Side-chain swaps in a nanobody against a Bet V I allergen

A helix-borne glutamate stood out among the largely hydrophobic residues of this site on the target, a Bet V I allergen from Sordariomycetes. Every structure here was a prediction, and every binding outcome was computed from those structures, not measured.

Target sequence, possibly a single domain: MDKEKTHEVVRVIDAPVSEVWAIISAFGSERLWFPGVVKSSLDGFGIGAVRTLTFDNGTVVHERLEVADPQTHTIRYLILDGVPNTTNPRGTLRPNGIEGDKTEFSWSGASDWTDPSFKPVLAGILDEMFKGCMDAVAQKLK

Starting nanobody, numbered sequentially rather than by an antibody scheme: QVQLVESGGGLVQAEGSLRLSCLVSGDIDGLYLLGWYRQAPGKQREFVARILFTGVTRYADSVRGRFTISKDNSKKTLYLQMGSLQPEDTAVYYCRLDSLRTYWGQGTQVTVSS

The two are predicted to dock like this:
């Protein structure tokens, strides 16, 4: 699934991986941590559940959980609404515990492209979004 | 079609303040990144500040602490509050929108006298 990466951000968070995981795996509660989300909910359980994120600009995003593995701390989701000029746009989060009770947290977006000329624009948007979310997680764990 | 119109530039003394505005005509719902860039005479256009549709902001090191980017979703307007202005801030300031494509405004001149 990472053959067609649009963008990836990797940051170190000064907190144990179990705490980072607790925040990012609370599916349906994203309004508590995800910047700009004013409403969030989860329909279903486990793999196949769909989360709905409503942003303060009116944007609504529906994402189906494909991977939520507490052993590898991996979350993967499919963006059901789609992303223009792509097929099967997905996000993957992978925090990994490292020395000193810290977390190396990677977040990537990937898709197949029907028009790759827009890839740099989406990569820029994802860069800001992933970094902002990682900062929000870090702030909550201070 | 999306159009970006900057305003608020002008002549100001060093240590002064200005607020730039960028009116976005057209629909900008969804995922987007709005920002300010500037170009001084004889130099390349450089990043100043940007704001994601989520409200998350980022600044160039040279302006962090002095400039504030913000947006008003209802007015479809992007702002740049510039404080503690110095002669090296003199430039044409451009509004930029990244969405399905990149859009640029025509720019507004800011001149800081010493």
């Amino acid at each position: 699934m990472d053959k067609e990466k649009t963008h990836e951000v990797v940051r170190v968070i000064d907190a144990p991986v179990s705490e980072v995981w607790a925040i990012i795996s609370a599916f349906g509660s994203e309004r508590l941590w995800f910047p700009g989300v004013v409403k969030s909910s989860l329909d279903g359980f486990g793999i196949g559940a769909v989360r709905t994120l409503t942003f303060d600009n009116g944007t609504v995003v529906h994402e189906r959980l494909e991977v939520a593995d507490p052993q590898t701390h991996t979350i993967r989701y499919l963006i059901l609404d789609g992303v223009p000029n792509t097929t099967n746009p997905r996000g993957t989060l992978r925090p990994n515990g490292i020395e000193g009770d810290k977390t190396e947290f990677s977040w990537s977006g990937a898709s197949d492209w029907t028009d790759p000329s827009f890839k740099p624009v989406l990569a820029g948007i994802l860069d800001e979004m992933f970094k902002g979310c990682m900062d929000a997680v870090a702030q909550k764990l201070k | 079609q999306v159009q970006l119109v900057e305003s608020g530039g002008g002549l100001v003394q060093a240590e002064g303040s200005l607020r730039l505005s960028c009116l976005v005509s057209g629909d900008i719902d969804g995922l987007y990144l709005l920002g300010w860039y500037r170009q001084a005479p004889g130099k390349q256009r450089e990043f100043v500040a940007r704001i994601l549709f989520t409200g998350v902001t980022r600044y160039a090191d040279s302006v962090r602490g002095r400039f504030t980017i913000s947006k008003d979703n209802s007015k479809k307007t992007l702002y740049l509050q510039m404080g503690s202005l110095q002669p090296e801030d003199t430039a044409v300031y451009y509004c930029r929108l990244d969405s399905l494509r990149t859009y640029w405004g025509q720019g507004t001149q800011v001149t800081v006298s010493s």

That glutamate, the target's Glu128, began in salt bridges with binder Arg50 and Arg58. Each mutant was made from, and compared with, the working design, the best binder up to that point.

The first mutant changed CDR2 phenylalanine 53, which rested against target Phe55 and Met129, to tyrosine. The swap presumably made the binder far inferior to the working design. No reliable pose emerged, so perhaps the added hydroxyl fitted poorly between these nonpolar partners.

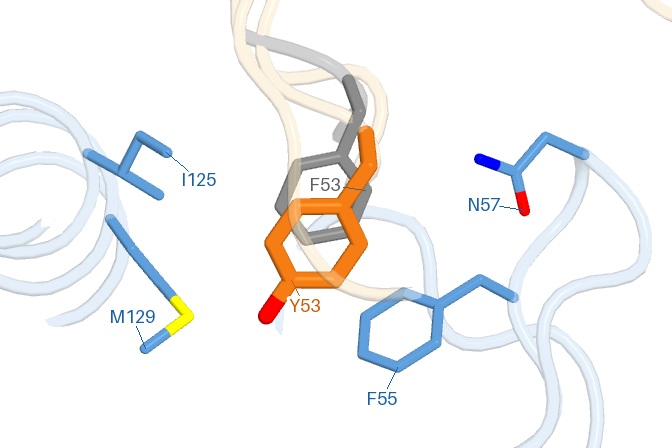
Phenylalanine 53 to tyrosine near target Phe55, Asn57, Ile125 and Met129, with the old side chain gray, the new one orange and target residues blue. Dashes in these pictures mark polar contacts in a single prediction; the text goes by what most predictions agree on, which may be fewer bonds.

Next came leucine 31 to isoleucine in CDR1 and valine 56 to isoleucine in CDR2. Leu31 had grazed target Ile125, while Val56 lay against target Pro35 and Gly132. Together, the swaps were predicted to be neutral and were not kept. Ile31 settled against Ile125, Ile56 retained both partners, and binder Thr54 gained a backbone hydrogen bond to target Gly36, all without evident benefit.

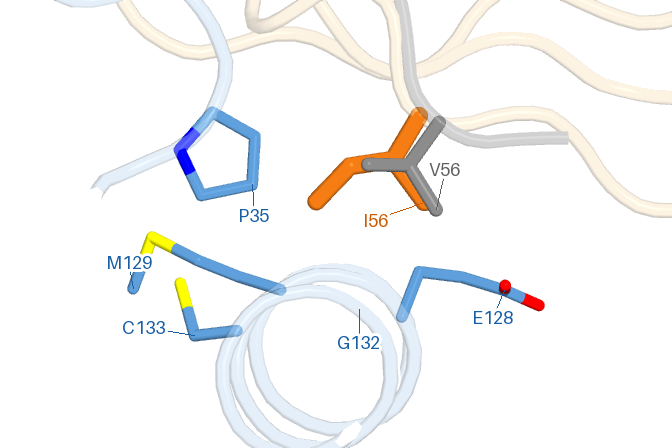
Valine 56 to isoleucine near target Pro35, Glu128, Met129, Gly132 and Cys133.

Changing CDR2 arginine 58 to glycine removed a side chain that paired with target Glu128 but also sat near the positive target Lys131. This mutant was a much weaker predicted hit. Its pose was uncertain; losing the salt bridge and loosening the backbone may have outweighed any relief from repulsion.

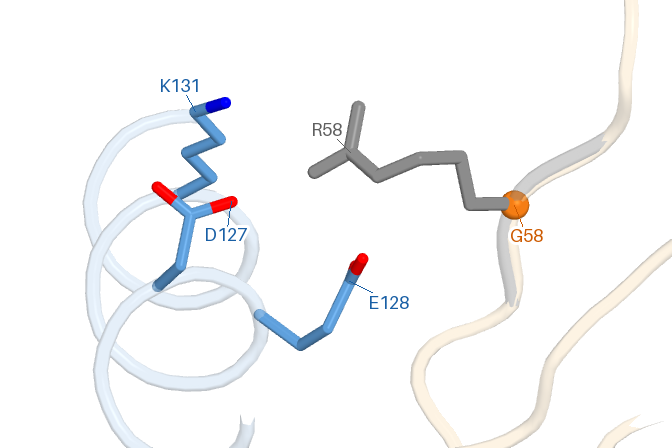
Arginine 58 to glycine, overlaid on the earlier design's pose, near target Asp127, Glu128 and Lys131.

CDR2 arginine 50, which lay along target Glu128 and paired with its charge, went to phenylalanine. This presumably left the binder inferior to the working design. It could not be placed with confidence, possibly because an uncharged ring offers a carboxylate no salt bridge.

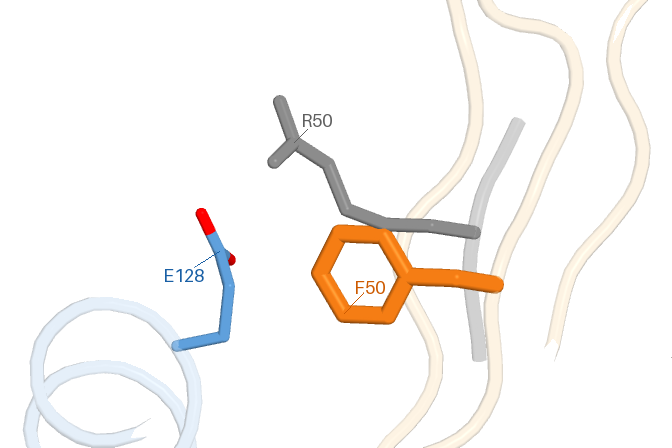
Arginine 50 to phenylalanine beside target Glu128.

Another mutant combined aspartate 29 to tryptophan in CDR1 with valine 56 to isoleucine. Asp29 had only brushed target Thr59, and Val56 touched target Pro35 and Gly132. The pair was a large predicted improvement and became the working design. Trp29 reached target Val83, Pro84, Phe118 and Leu122, while Ile56 kept valine's partners. Binder Thr54 also gained target Pro35, and binder Leu100 gained target Phe118. Covering a hydrophobic patch with an indole seemed the likeliest explanation, though neither swap was tested alone.

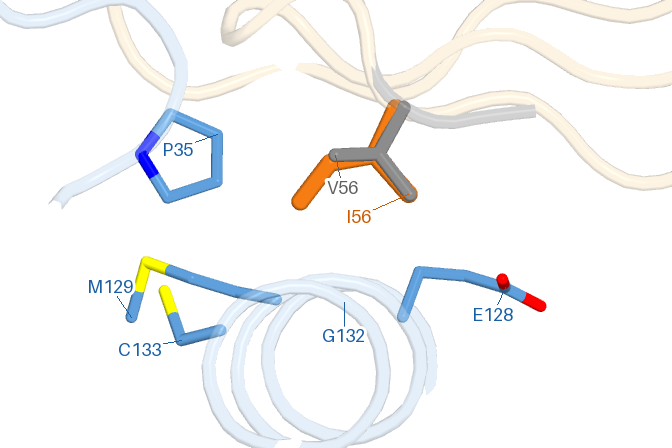
Valine 56 to isoleucine near target Pro35, Glu128, Met129, Gly132 and Cys133.

Phenylalanine 53, against target Phe55 and Met129, was then changed to isoleucine, giving a much weaker predicted hit. Ile53 kept Phe55 but lost Met129. Despite new contacts elsewhere, binder Gly30 lost its backbone hydrogen bonds to target Asn57 and Thr59. A shorter, branched side chain apparently could not replace the ring.

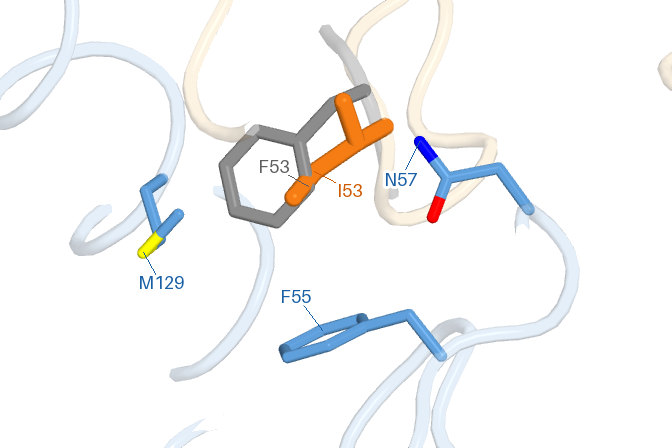
Phenylalanine 53 to isoleucine near target Phe55, Asn57 and Met129.

CDR1 leucine 33, which leaned on target Glu128, went to tyrosine. The resulting binder was presumably far inferior to the working design. Tyr33 kept that contact and hydrogen-bonded to the backbone of target Gly124 and Ile125, but binder Asp98 lost target Val121. The larger ring may have shifted the binder against this helix.

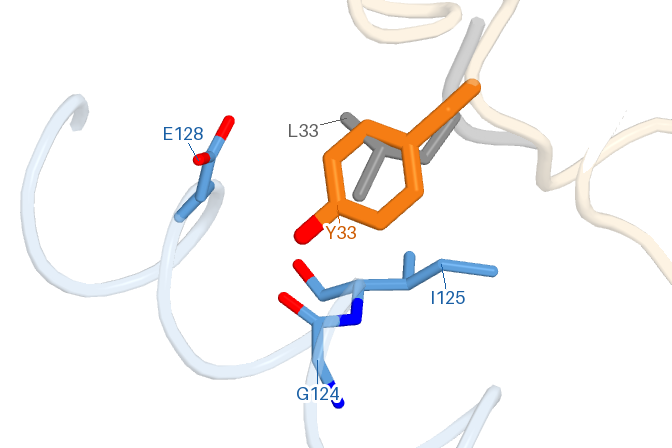
Leucine 33 to tyrosine near target Gly124, Ile125 and Glu128.

In CDR2, threonine 54 to tyrosine was paired with isoleucine 56 to tryptophan. Thr54 had touched target Pro35 and Phe55, and Ile56 target Pro35 and Gly132. The combination was a large predicted setback. Tyr54 added target Gly36 and Met129, Trp56 traded Pro35 for target Asp135, and binder Leu52 lost target Ile125. The rings may have crowded the loop, but their separate effects were unresolved.

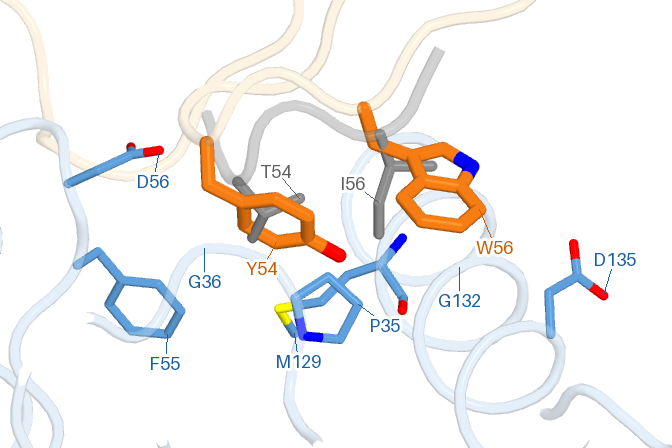
Threonine 54 to tyrosine and isoleucine 56 to tryptophan near target Pro35, Gly36, Phe55, Asp56, Met129, Gly132 and Asp135.

Arginine 58, only marginally touching target Glu128 in this model, was changed to valine. The mutant was a weaker predicted hit. Valine's contact was equally faint, so packing did not explain the drop. Like glycine, however, it lacked a positive charge to attract the glutamate.

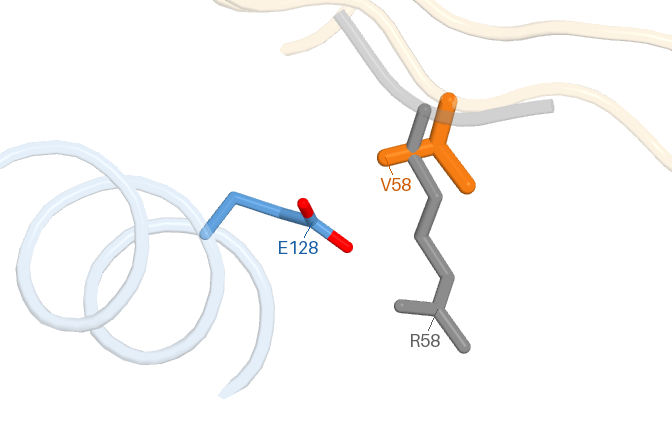
Arginine 58 to valine beside target Glu128.

CDR1 tyrosine 32, which skimmed target Asn57 and Ile125, went to tryptophan. This presumably put the binder on par with the working design, which stayed unchanged. Trp32 skimmed the same residues, suggesting a peripheral position where a bigger ring mattered little.

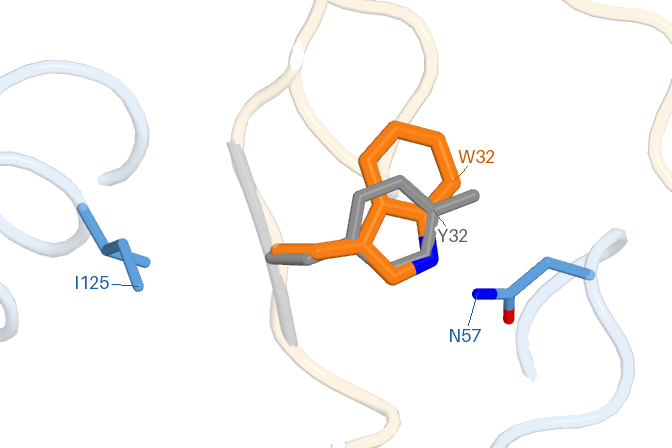
Tyrosine 32 to tryptophan near target Asn57 and Ile125.

In CDR3, leucine 100 sat against target Pro84 and Phe118 and was changed to valine. The swap was a predicted improvement and was carried forward. Val100 held both partners, and binder Arg101 came against Phe118 as Trp29 left it; binder Leu52 also lost target Ile125. The smaller side chain may have let CDR3 seat better.

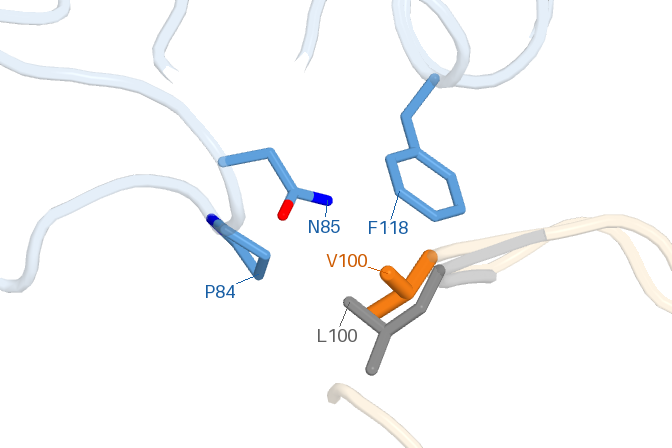
Leucine 100 to valine near target Pro84, Asn85 and Phe118.

Leucine 31 to isoleucine was then tried alone, where leucine lightly touched target Thr59, Val61 and Ile125. This mutant was a stronger predicted hit and became the working design. Its contacts were unchanged and did not explain the gain. The same swap had earlier been part of a neutral pair, so its value may have depended on the surrounding sequence.

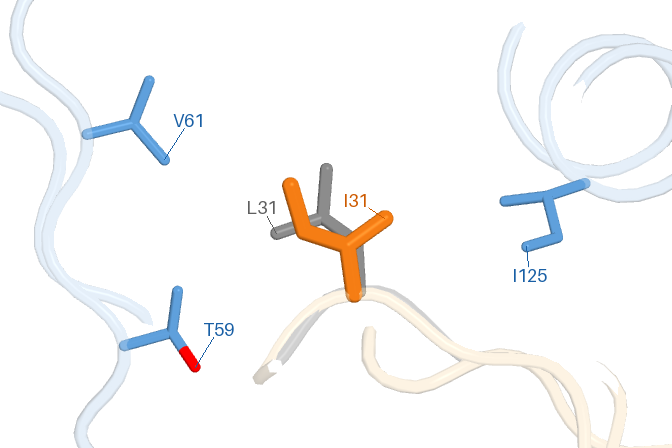
Leucine 31 to isoleucine near target Thr59, Val61 and Ile125.

Threonine 54, against target Pro35 and Phe55, went to histidine. This presumably made the binder far inferior to the working design. His54 kept both partners and added target Met129, but a polar ring may have been awkward in this nonpolar spot.

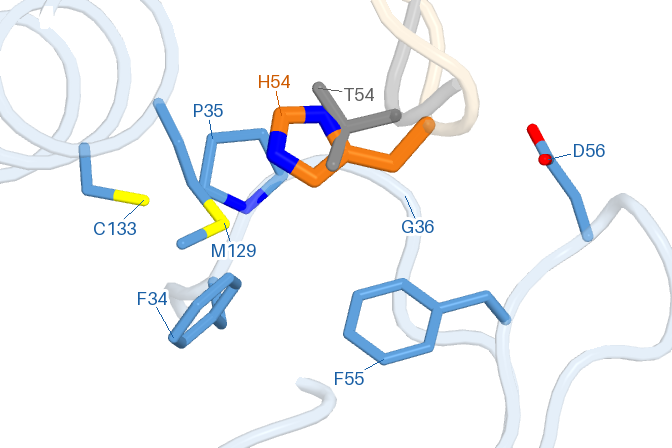
Threonine 54 to histidine near target Phe34, Pro35, Gly36, Phe55, Asp56, Met129 and Cys133.

Phenylalanine 53, still against target Phe55 and Met129, was changed to glutamine, a large predicted setback. Gln53 lost Phe55 and only grazed target Asp56, Asn57 and Met129. Binder Lys71 gained a salt bridge to Asp56, while binder Arg58 stopped resting on target Glu128. Alongside tyrosine and isoleucine, this suggested a need for both phenylalanine's shape and its nonpolar character.

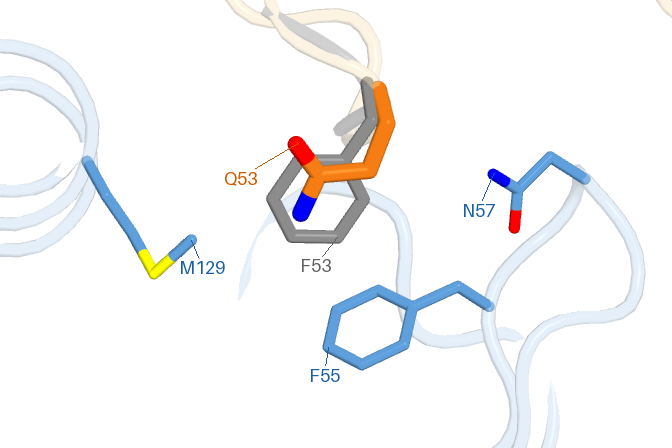
Phenylalanine 53 to glutamine near target Phe55, Asn57 and Met129.

CDR2 leucine 52, which lay against target Glu128 and Met129, went to histidine. The mutant was a weaker predicted hit. His52 kept those partners and hydrogen-bonded to the backbone of target Ile125, but binder Phe53 lost Met129 and binder Val100 lost target Phe118. The new polar contact probably did not repay the disturbed hydrophobic packing.

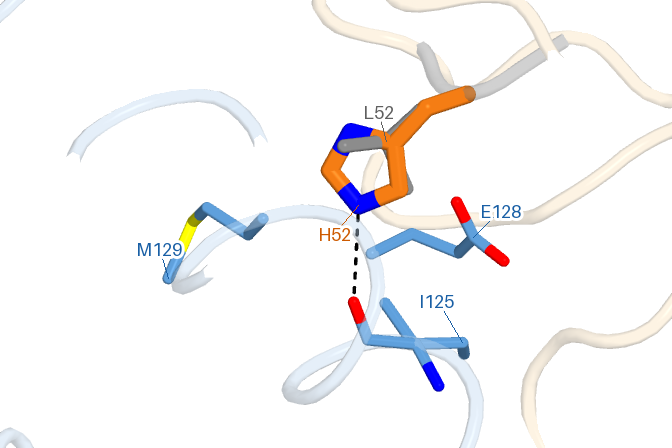
Leucine 52 to histidine near target Ile125, Glu128 and Met129.

Threonine 54, touching target Pro35 and Phe55, was changed to tyrosine on its own. This presumably left the binder inferior to the working design. Tyr54 added target Phe34, Gly36 and Met129. As with histidine, broader contact did not help, suggesting that a compact side chain fitted better than a ring.

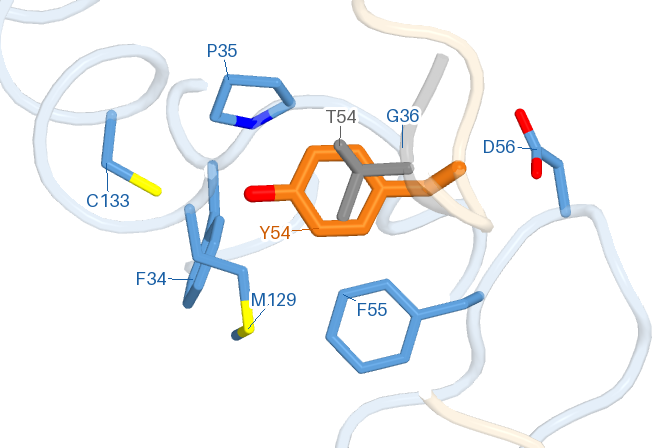
Threonine 54 to tyrosine near target Phe34, Pro35, Gly36, Phe55, Asp56, Met129 and Cys133.

The best design overall carried aspartate 29 to tryptophan, leucine 31 to isoleucine, valine 56 to isoleucine and leucine 100 to valine. It was predicted to bind far better than the starting nanobody, with a confidently modelled interface.

Final sequence: QVQLVESGGGLVQAEGSLRLSCLVSGDIWGIYLLGWYRQAPGKQREFVARILFTGITRYADSVRGRFTISKDNSKKTLYLQMGSLQPEDTAVYYCRLDSVRTYWGQGTQVTVSS

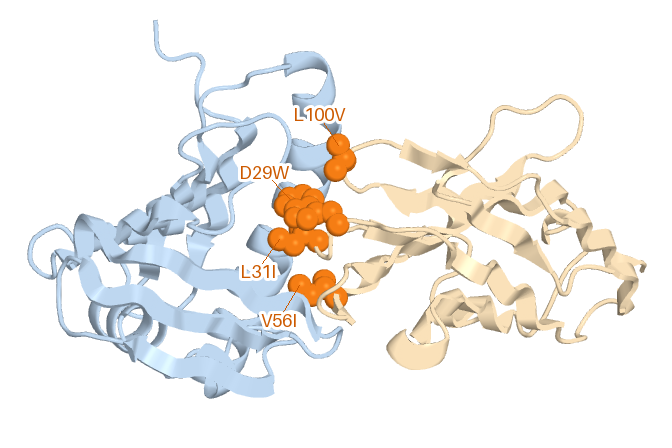
The final complex, with the target pale blue, the binder pale orange and side chains that differ from the start as orange spheres.

For this target, the predictions favored hydrophobic packing around a charge-matched Glu128. On the binder, that meant arginines at 50 and 58, both salt-bridged to the glutamate in the final model, with leucines at 33 and 52 alongside. They favored phenylalanine at 53 against target Phe55 and Met129, compact threonine at 54 by target Pro35, and valine at 100 against target Pro84 and Phe118. Tryptophan at 29, covering target Val83, Pro84 and Leu122, was favored together with isoleucine at 56. Isoleucine helped at 31 in the later background, and the binder's Gly30 backbone stayed bonded to target Asn57 and Thr59. The predictions disfavored removing either arginine, replacing Phe53, and putting rings at 33, 52 or 54, even when those rings added contacts or hydrogen bonds.